Biochemist: How does the starting design sit on its target, the ferric uptake regulation protein of Saezia sanguinis?

Target: MEQKRSTKQRTAMLAVLQDAKRPLTPQEVLMLAQQDVPALGIATVYRNLKVLIEEGSIRMVELPGEAARYEAIHHEHDDHHHHFLCTQCTRAFDVHGCAEDFASLLPPGFKVKSHEITLYGLCADCVKAEKKKKH

Starting binder: SEQLIRALFYELFAEVDYEDEQVREINIEFIADQIMERLGRRAEDEPERFRELLRFLRPLYEEAVALARANRRQ

Modelled complex:
């Protein structure tokens, strides 16, 4: 019984992550998955995230100075992308595409092997909310 | 207090599989979330406090793993 319940909870969580189009915190996963599995608790969310990481269904998105977020792995569409963090609502978003020539920012002779970019600012919803407060 | 947080940390550390490096950050975040809950706080209500707790717990987690591995090798 507990094994069947954990599988249903994990399936609901994976569906939430697959549908989200952005990286989610464990708390966001809980809130969304509770719509289908009302009894889901946060400790169970963490336990299932471990399983989903170990089986390769999701990846951890590490944001400097932040708690981690999680997103589904879509092998056929797993292209290079970066992340945006809204400093007001703390939601993370995908940033697709990257055309920066990082070598031009470095002294001559440096070789860039990898990079990670995180953007910080206000998401569209928070920009709108700021404009309404000024009126 | 820091002493209380350390005591709670070691109690919770016994519940995680520290040998699985793939889930190291998940283990740390789980411990942090449970510590906040035991202190009567919610991570989603206080994200800045949760981040501060994570910064404190990460080096403590590495210390605990090293100690646990050393004890098994005796």
């Amino acid at each position: 019984m507990e094994q069947k319940r954990s599988t249903k909870q994990r399936t609901a969580m994976l569906a939430v992550l697959q549908d989200a189009k952005r990286p989610l915190t464990p708390q966001e996963v809980l809130m969304l998955a509770q719509q289908d599995v009302p009894a889901l608790g946060i400790a169970t969310v963490y336990r299932n995230l471990k399983v989903l990481i170990e089986e390769g269904s999701i990846r951890m998105v590490e944001l400097p100075g932040e708690a981690a977020r999680y997103e589904a792995i879509h092998h056929e569409h797993d292209d290079h992308h970066h992340h945006f963090l809204c400093t007001q609502c703390t939601r993370a978003f995908d940033v697709h595409g990257c055309a920066e020539d990082f070598a031009s920012l470095l002294p001559p002779g440096f070789k860039v092997k990898s990079h990670e970019i995180t953007l910080y600012g206000l998401c569209a919803d928070c920009v709108k909310a700021e404009k309404k407060k000024k009126h | 207090s820091e002493q209380l947080i350390r005591a709670l940390f070691y109690e919770l550390f016994a519940e995680v599989d520290y040998e699985d490096e793939q889930v190291r950050e998940i283990n740390i975040e789980f411990i942090a979330d449970q510590i906040m809950e035991r202190l009567g706080r919610r991570a989603e209500d206080e994200p800045e406090r949760f981040r501060e707790l994570l910064r404190f717990l990460r080096p403590l987690y590495e210390e605990a793993v090293a100690l646990a591995r050393a004890n098994r090798r005796q």

Structural biologist: Its second helix lies across target Y46 and K50, with a loop against target Q27 and the third helix against target E66 and A67. None of these binders has been made or assayed, and all structures and outcomes are predictions.

Biochemist: What happens in the first round, with N27L+L54K?

Structural biologist: Binder N27 hydrogen-bonds to target K50, and L54 touches target A67. The variant ranks far lower, with no reliable placement. Leucine cannot keep that bond, and lysine may suit the nonpolar contact poorly.

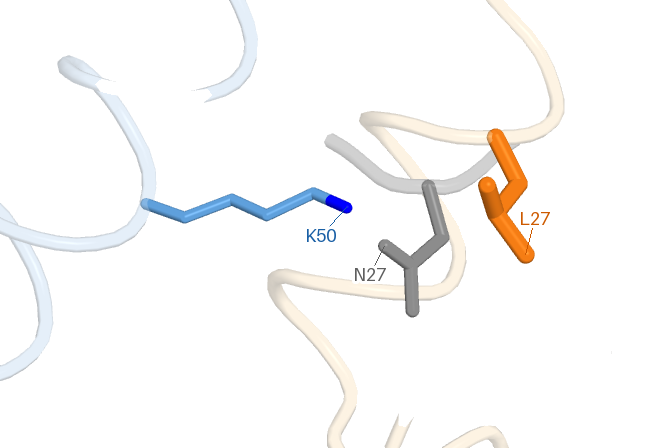
N27L near target K50, overlaid on the earlier pose, with the old side chain gray, the new one orange and target residues blue. The close-ups each come from a single predicted structure, whose polar contacts are dashed; the description keeps to bonds found in a majority of the models.

Biochemist: And E29I+Q34L+R58I?

Structural biologist: Binder E29 touches target Y46, A67 and A68, bonding to A68's backbone. Q34 grazes target I42 and A43, and R58 grazes target E66. Computed binding goes down sharply, leaving the pose uncertain, possibly in part because isoleucine cannot make E29's bond.

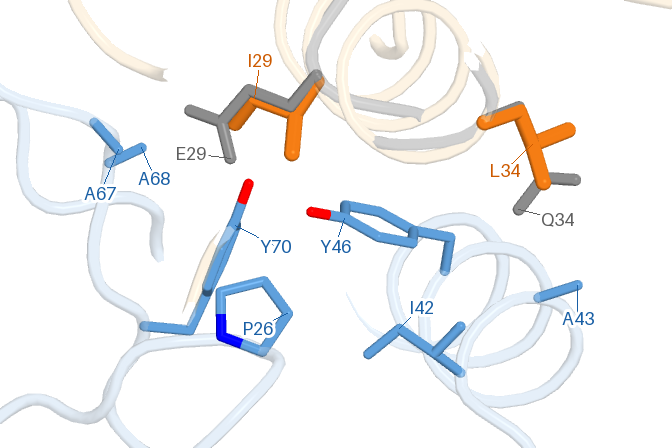
E29I+Q34L overlaid on the earlier pose, near target I42, A43, Y46 and A68.

Biochemist: What about I26Q+E29G+F50W?

Structural biologist: Binder I26 nestles among target L49, K50, I53, M60 and Y70, while E29 bonds to target A68 and F50 touches target A67. This ranks far lower, without a dependable pose. Polar glutamine may fit that largely hydrophobic patch badly.

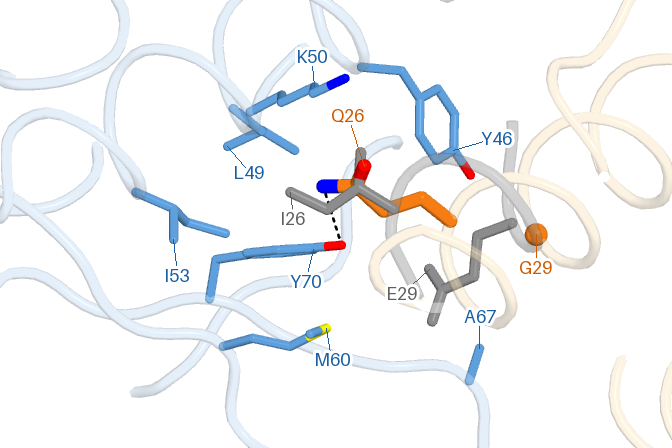
I26Q+E29G near target Y46, L49, I53, M60 and Y70.

Biochemist: How does I26V+E44I fare?

Structural biologist: Binder I26 occupies that patch, and loop residue E44 rests on target Q27. The modelled interface improves, making this the working design. V26 touches target Y46, K50 and Y70, and I44 touches target Q27 and M31. Binder E29 and D33 gain hydrogen bonds to target Y70 and Y46, respectively. Valine may let the helix settle, or isoleucine may add useful nonpolar contact.

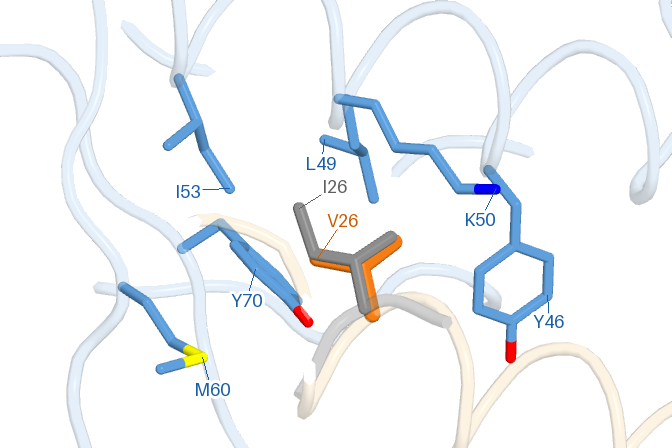
I26V among target Y46, K50, M60 and Y70.

Biochemist: What does V23A+F30L do?

Structural biologist: Binder V23, in a loop, touches target K50 and E54, and F30 lies on target A43 and Y46. Predicted affinity is lower. A23 keeps only K50, L30 keeps both partners, and binder E29 loses its bond to target Y70. The smaller side chains probably cover less surface.

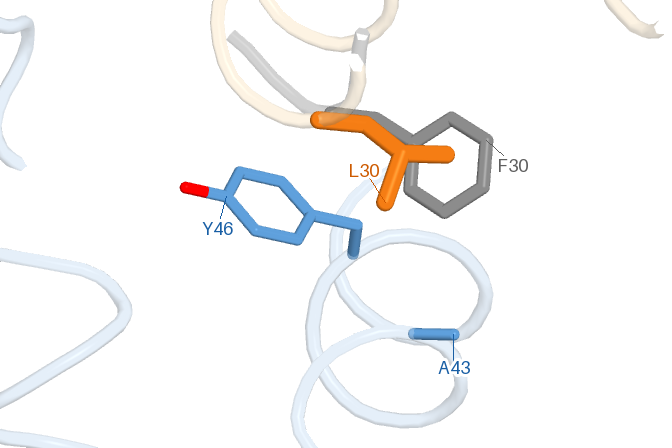
F30L beside target A43 and Y46.

Biochemist: And E25D+A43S?

Structural biologist: Binder E25 leans on target M60, and binder A43 on target Q27. The modelled interface deteriorates badly. S43 bonds to Q27, and D25 keeps M60 but sits near the target's negative E62. The hydrogen bonds to target Y46 and Y70 vanish, suggesting a shifted helix.

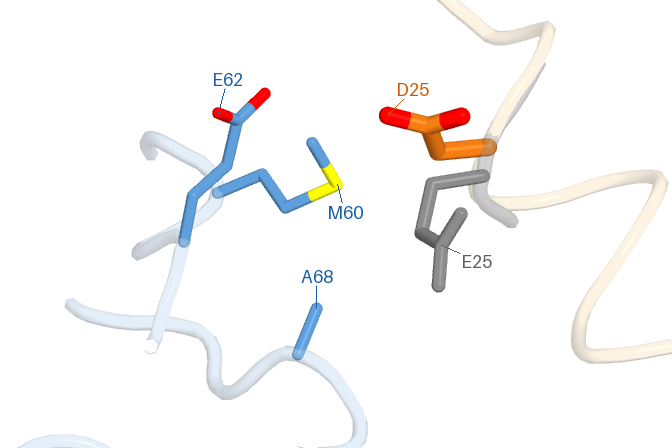
E25D near target M60, E62 and A68.

Biochemist: What about E29G+F30Y+L54V?

Structural biologist: Binder E29 bonds to target A68 and Y70, F30 covers target A43 and Y46, and L54 meets target A67. Computed binding goes up, and this becomes the working design. G29's backbone bonds to target Y46, while Y30 and V54 keep their predecessors' partners. Binder F50 reaches target Q27, and E25 reaches target A68, though it also nears E62. Glycine may allow a closer approach, but its share is not isolated.

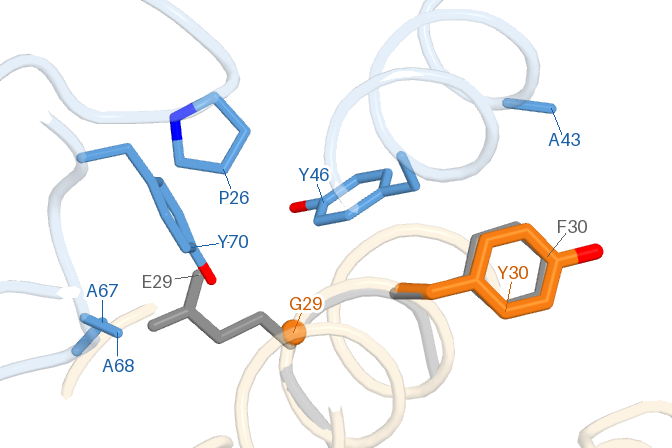
E29G+F30Y near target A43, Y46, A68 and Y70.

Biochemist: How does V26I+Y30L+F50E compare?

Structural biologist: Binder V26 and Y30 both contact target Y46, and F50 spans target Q27 and A67. Predicted affinity is much lower. I26 adds target M60 and L30 keeps its partners, but E50 makes no lasting contact, and binder D33 loses its bond to target Q27. Removing the aromatic rings plausibly loosens the fit.

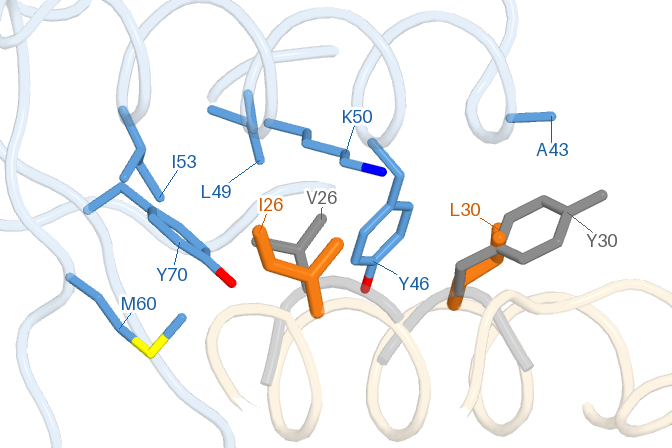
V26I+Y30L near target A43, Y46, K50 and M60.

Biochemist: And D33Q+I44L+F50V?

Structural biologist: All three binder residues contact target Q27, with D33 hydrogen-bonding to both it and target Y46. The combination ranks far lower. Q33 touches target I42 and Y46 without either bond, L44 keeps Q27, and V50 disengages. The lost bonds and ring are both likely costs.

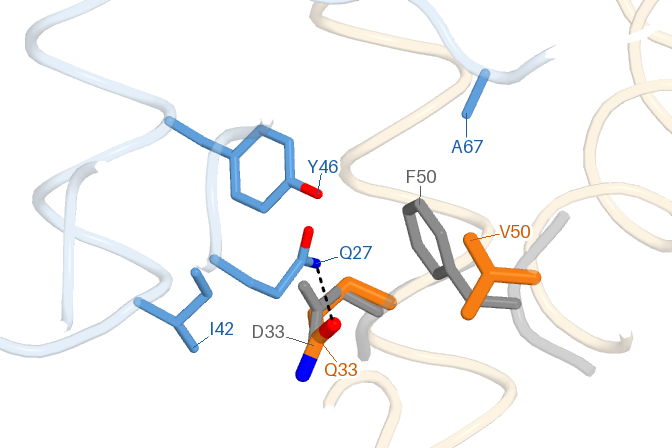
D33Q+F50V near target Q27, I42, Y46 and A67.

Biochemist: What comes of G29E+I44L+V54L?

Structural biologist: Binder G29 bonds to target Y46, while I44 and V54 touch target Q27 and A67, respectively. Computed binding goes down. E29 regains its bonds to target A68 and Y70, L44 adds target M31, and L54 keeps A67. However, binder E25 leaves target A68 and V26 leaves target Y46, so the added bulk may hold the helix away.

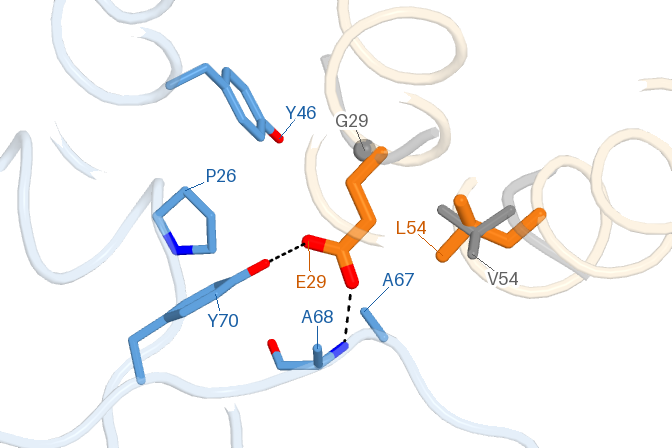
G29E+V54L near target Y46, A67, A68 and Y70.

Biochemist: What about D20E+E25R?

Structural biologist: Binder D20 lies near the target's like-charged E54, and E25 touches target M60 and A68, near E62. The pair is predicted to be very harmful. The binder adopts a different pose, with E20 out of steady contact and R25 bonding to target L40's backbone. E25's packing may matter more than its charge repulsion.

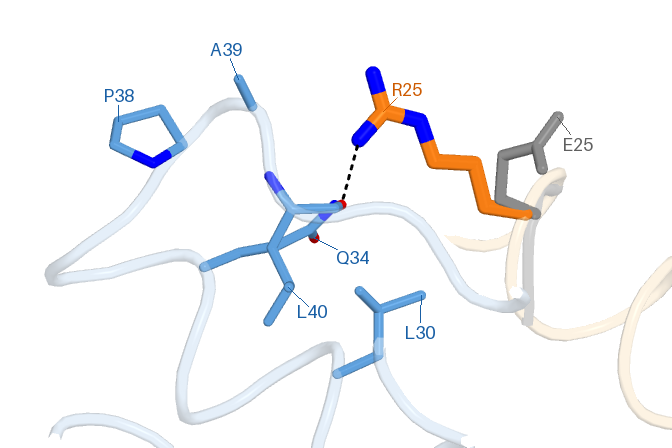
E25R near target L30, Q34 and L40, with the old binder overlaid on the new pose.

Biochemist: And N27Q+G29A+F50M?

Structural biologist: Binder N27 bonds to target K50 and G29 to target Y46, while F50 spans target Q27 and A67. Predicted affinity is far lower, and no trustworthy pose emerges. Even a methyl group might crowd position 29, though either other mutation could be responsible.

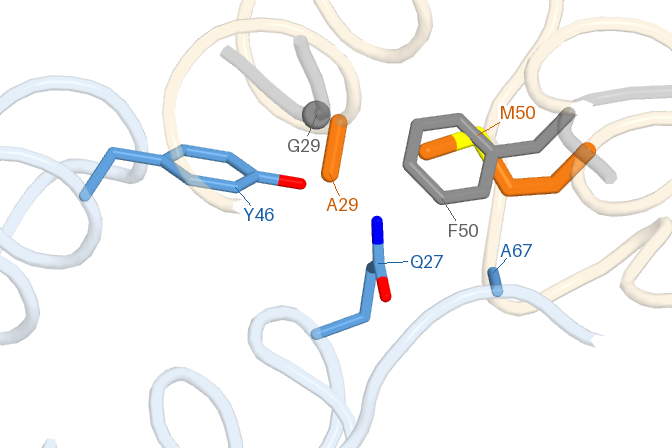
F50M+G29A near target Q27, Y46 and A67.

Biochemist: How does V23Y+R51Y fare?

Structural biologist: Binder V23 touches target K50, and R51 forms a salt bridge with target E66. The modelled interface deteriorates. Y23 bonds to K50's backbone and reaches target I53, Y51 bonds to target R69 and T90, and binder R55 takes over the bridge. Binder E25 loses target A68, but the contacts do not clearly explain the decline.

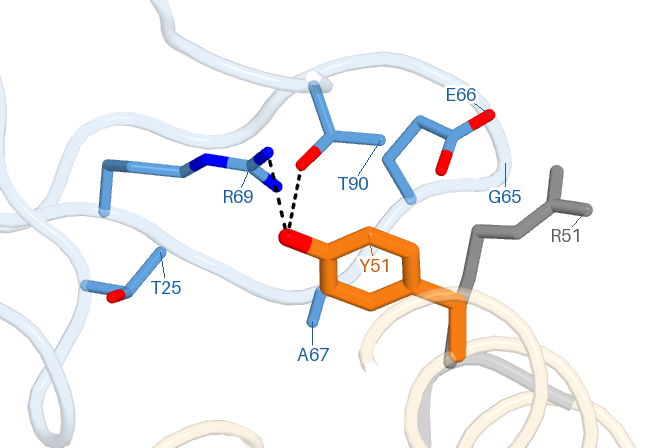
R51Y near target E66, A67, R69 and T90.

Biochemist: What does A43L+R58L do?

Structural biologist: Binder A43 sits against target Q27, and R58 now bonds to target E66's backbone. Computed binding goes down steeply, with the placement unresolved. Leucine may crowd the loop, and it cannot replace arginine's bond.

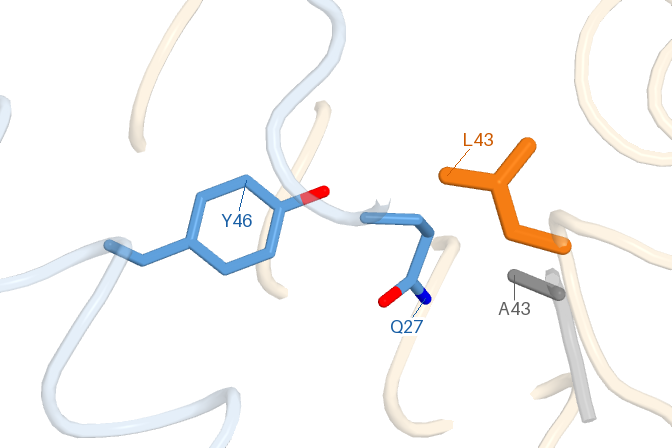
Binder A43L near target Q27 and Y46.

Biochemist: And I44L+V54I?

Structural biologist: Binder I44 touches target Q27, and V54 touches target A67. The pair is predicted to be harmless, ranking about the same, and is not kept. Both contacts persist, and binder R55 bonds to target G65's backbone. These sites seem to tolerate similar aliphatic residues.

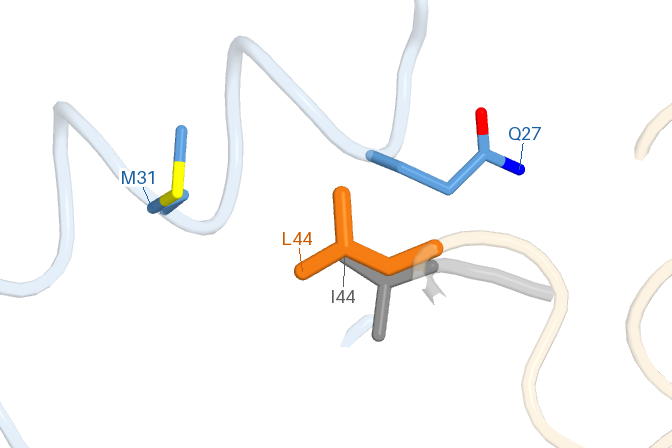
I44L beside target Q27 and M31.

Biochemist: What about D20N+N71Q?

Structural biologist: Binder D20 is near target E54, while N71 has no steady partner. Predicted affinity is essentially unchanged, so the working design stays. N20 bonds to E54 and Q71 remains free. Binder D17 gains a salt bridge with target K50 but also approaches E54, perhaps offsetting the gains.

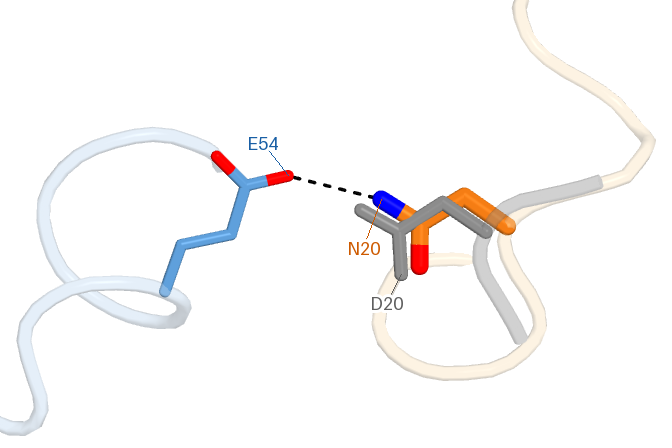
D20N beside target E54.

Biochemist: Which design is best overall?

Structural biologist: The one carrying I26V+E29G+F30Y+E44I+L54V, which ranks far higher than the start and has a confidently predicted interface.

Final binder: SEQLIRALFYELFAEVDYEDEQVREVNIGYIADQIMERLGRRAIDEPERFRELVRFLRPLYEEAVALARANRRQ

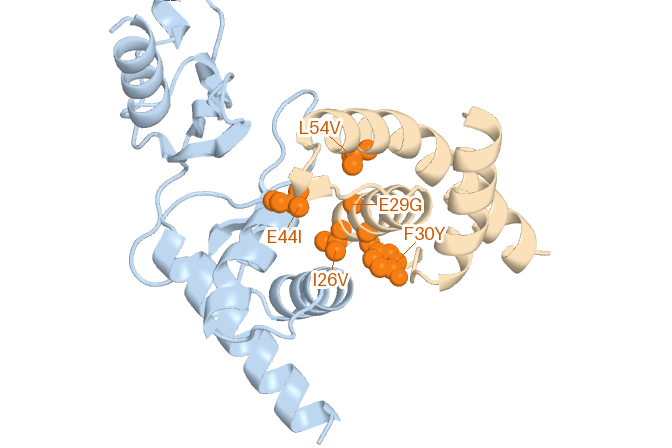
The final complex, with the target pale blue, the binder pale orange and side chains changed from the start as orange spheres.

Biochemist: So what does this target want from a binder?

Structural biologist: The mutations come in groups, so individual preferences are inferences. Around target Y46 and K50, the predictions favor a compact hydrophobic residue at binder position 26, glycine at 29 and an aromatic at 30, flanked by hydrogen bonds from N27 and D33. They also favor binder V23 on target K50 and E25 on target M60.

Against target Q27, they favor a small residue at binder position 43, an aliphatic at 44 and phenylalanine at 50. Along target E66 and A67, they favor arginines at 51 and 58 and valine or isoleucine at 54. They argue against bulk at 29 or 43, a polar residue at 26, losing the rings at 30 and 50, and trading hydrogen-bonding side chains for large hydrophobic ones.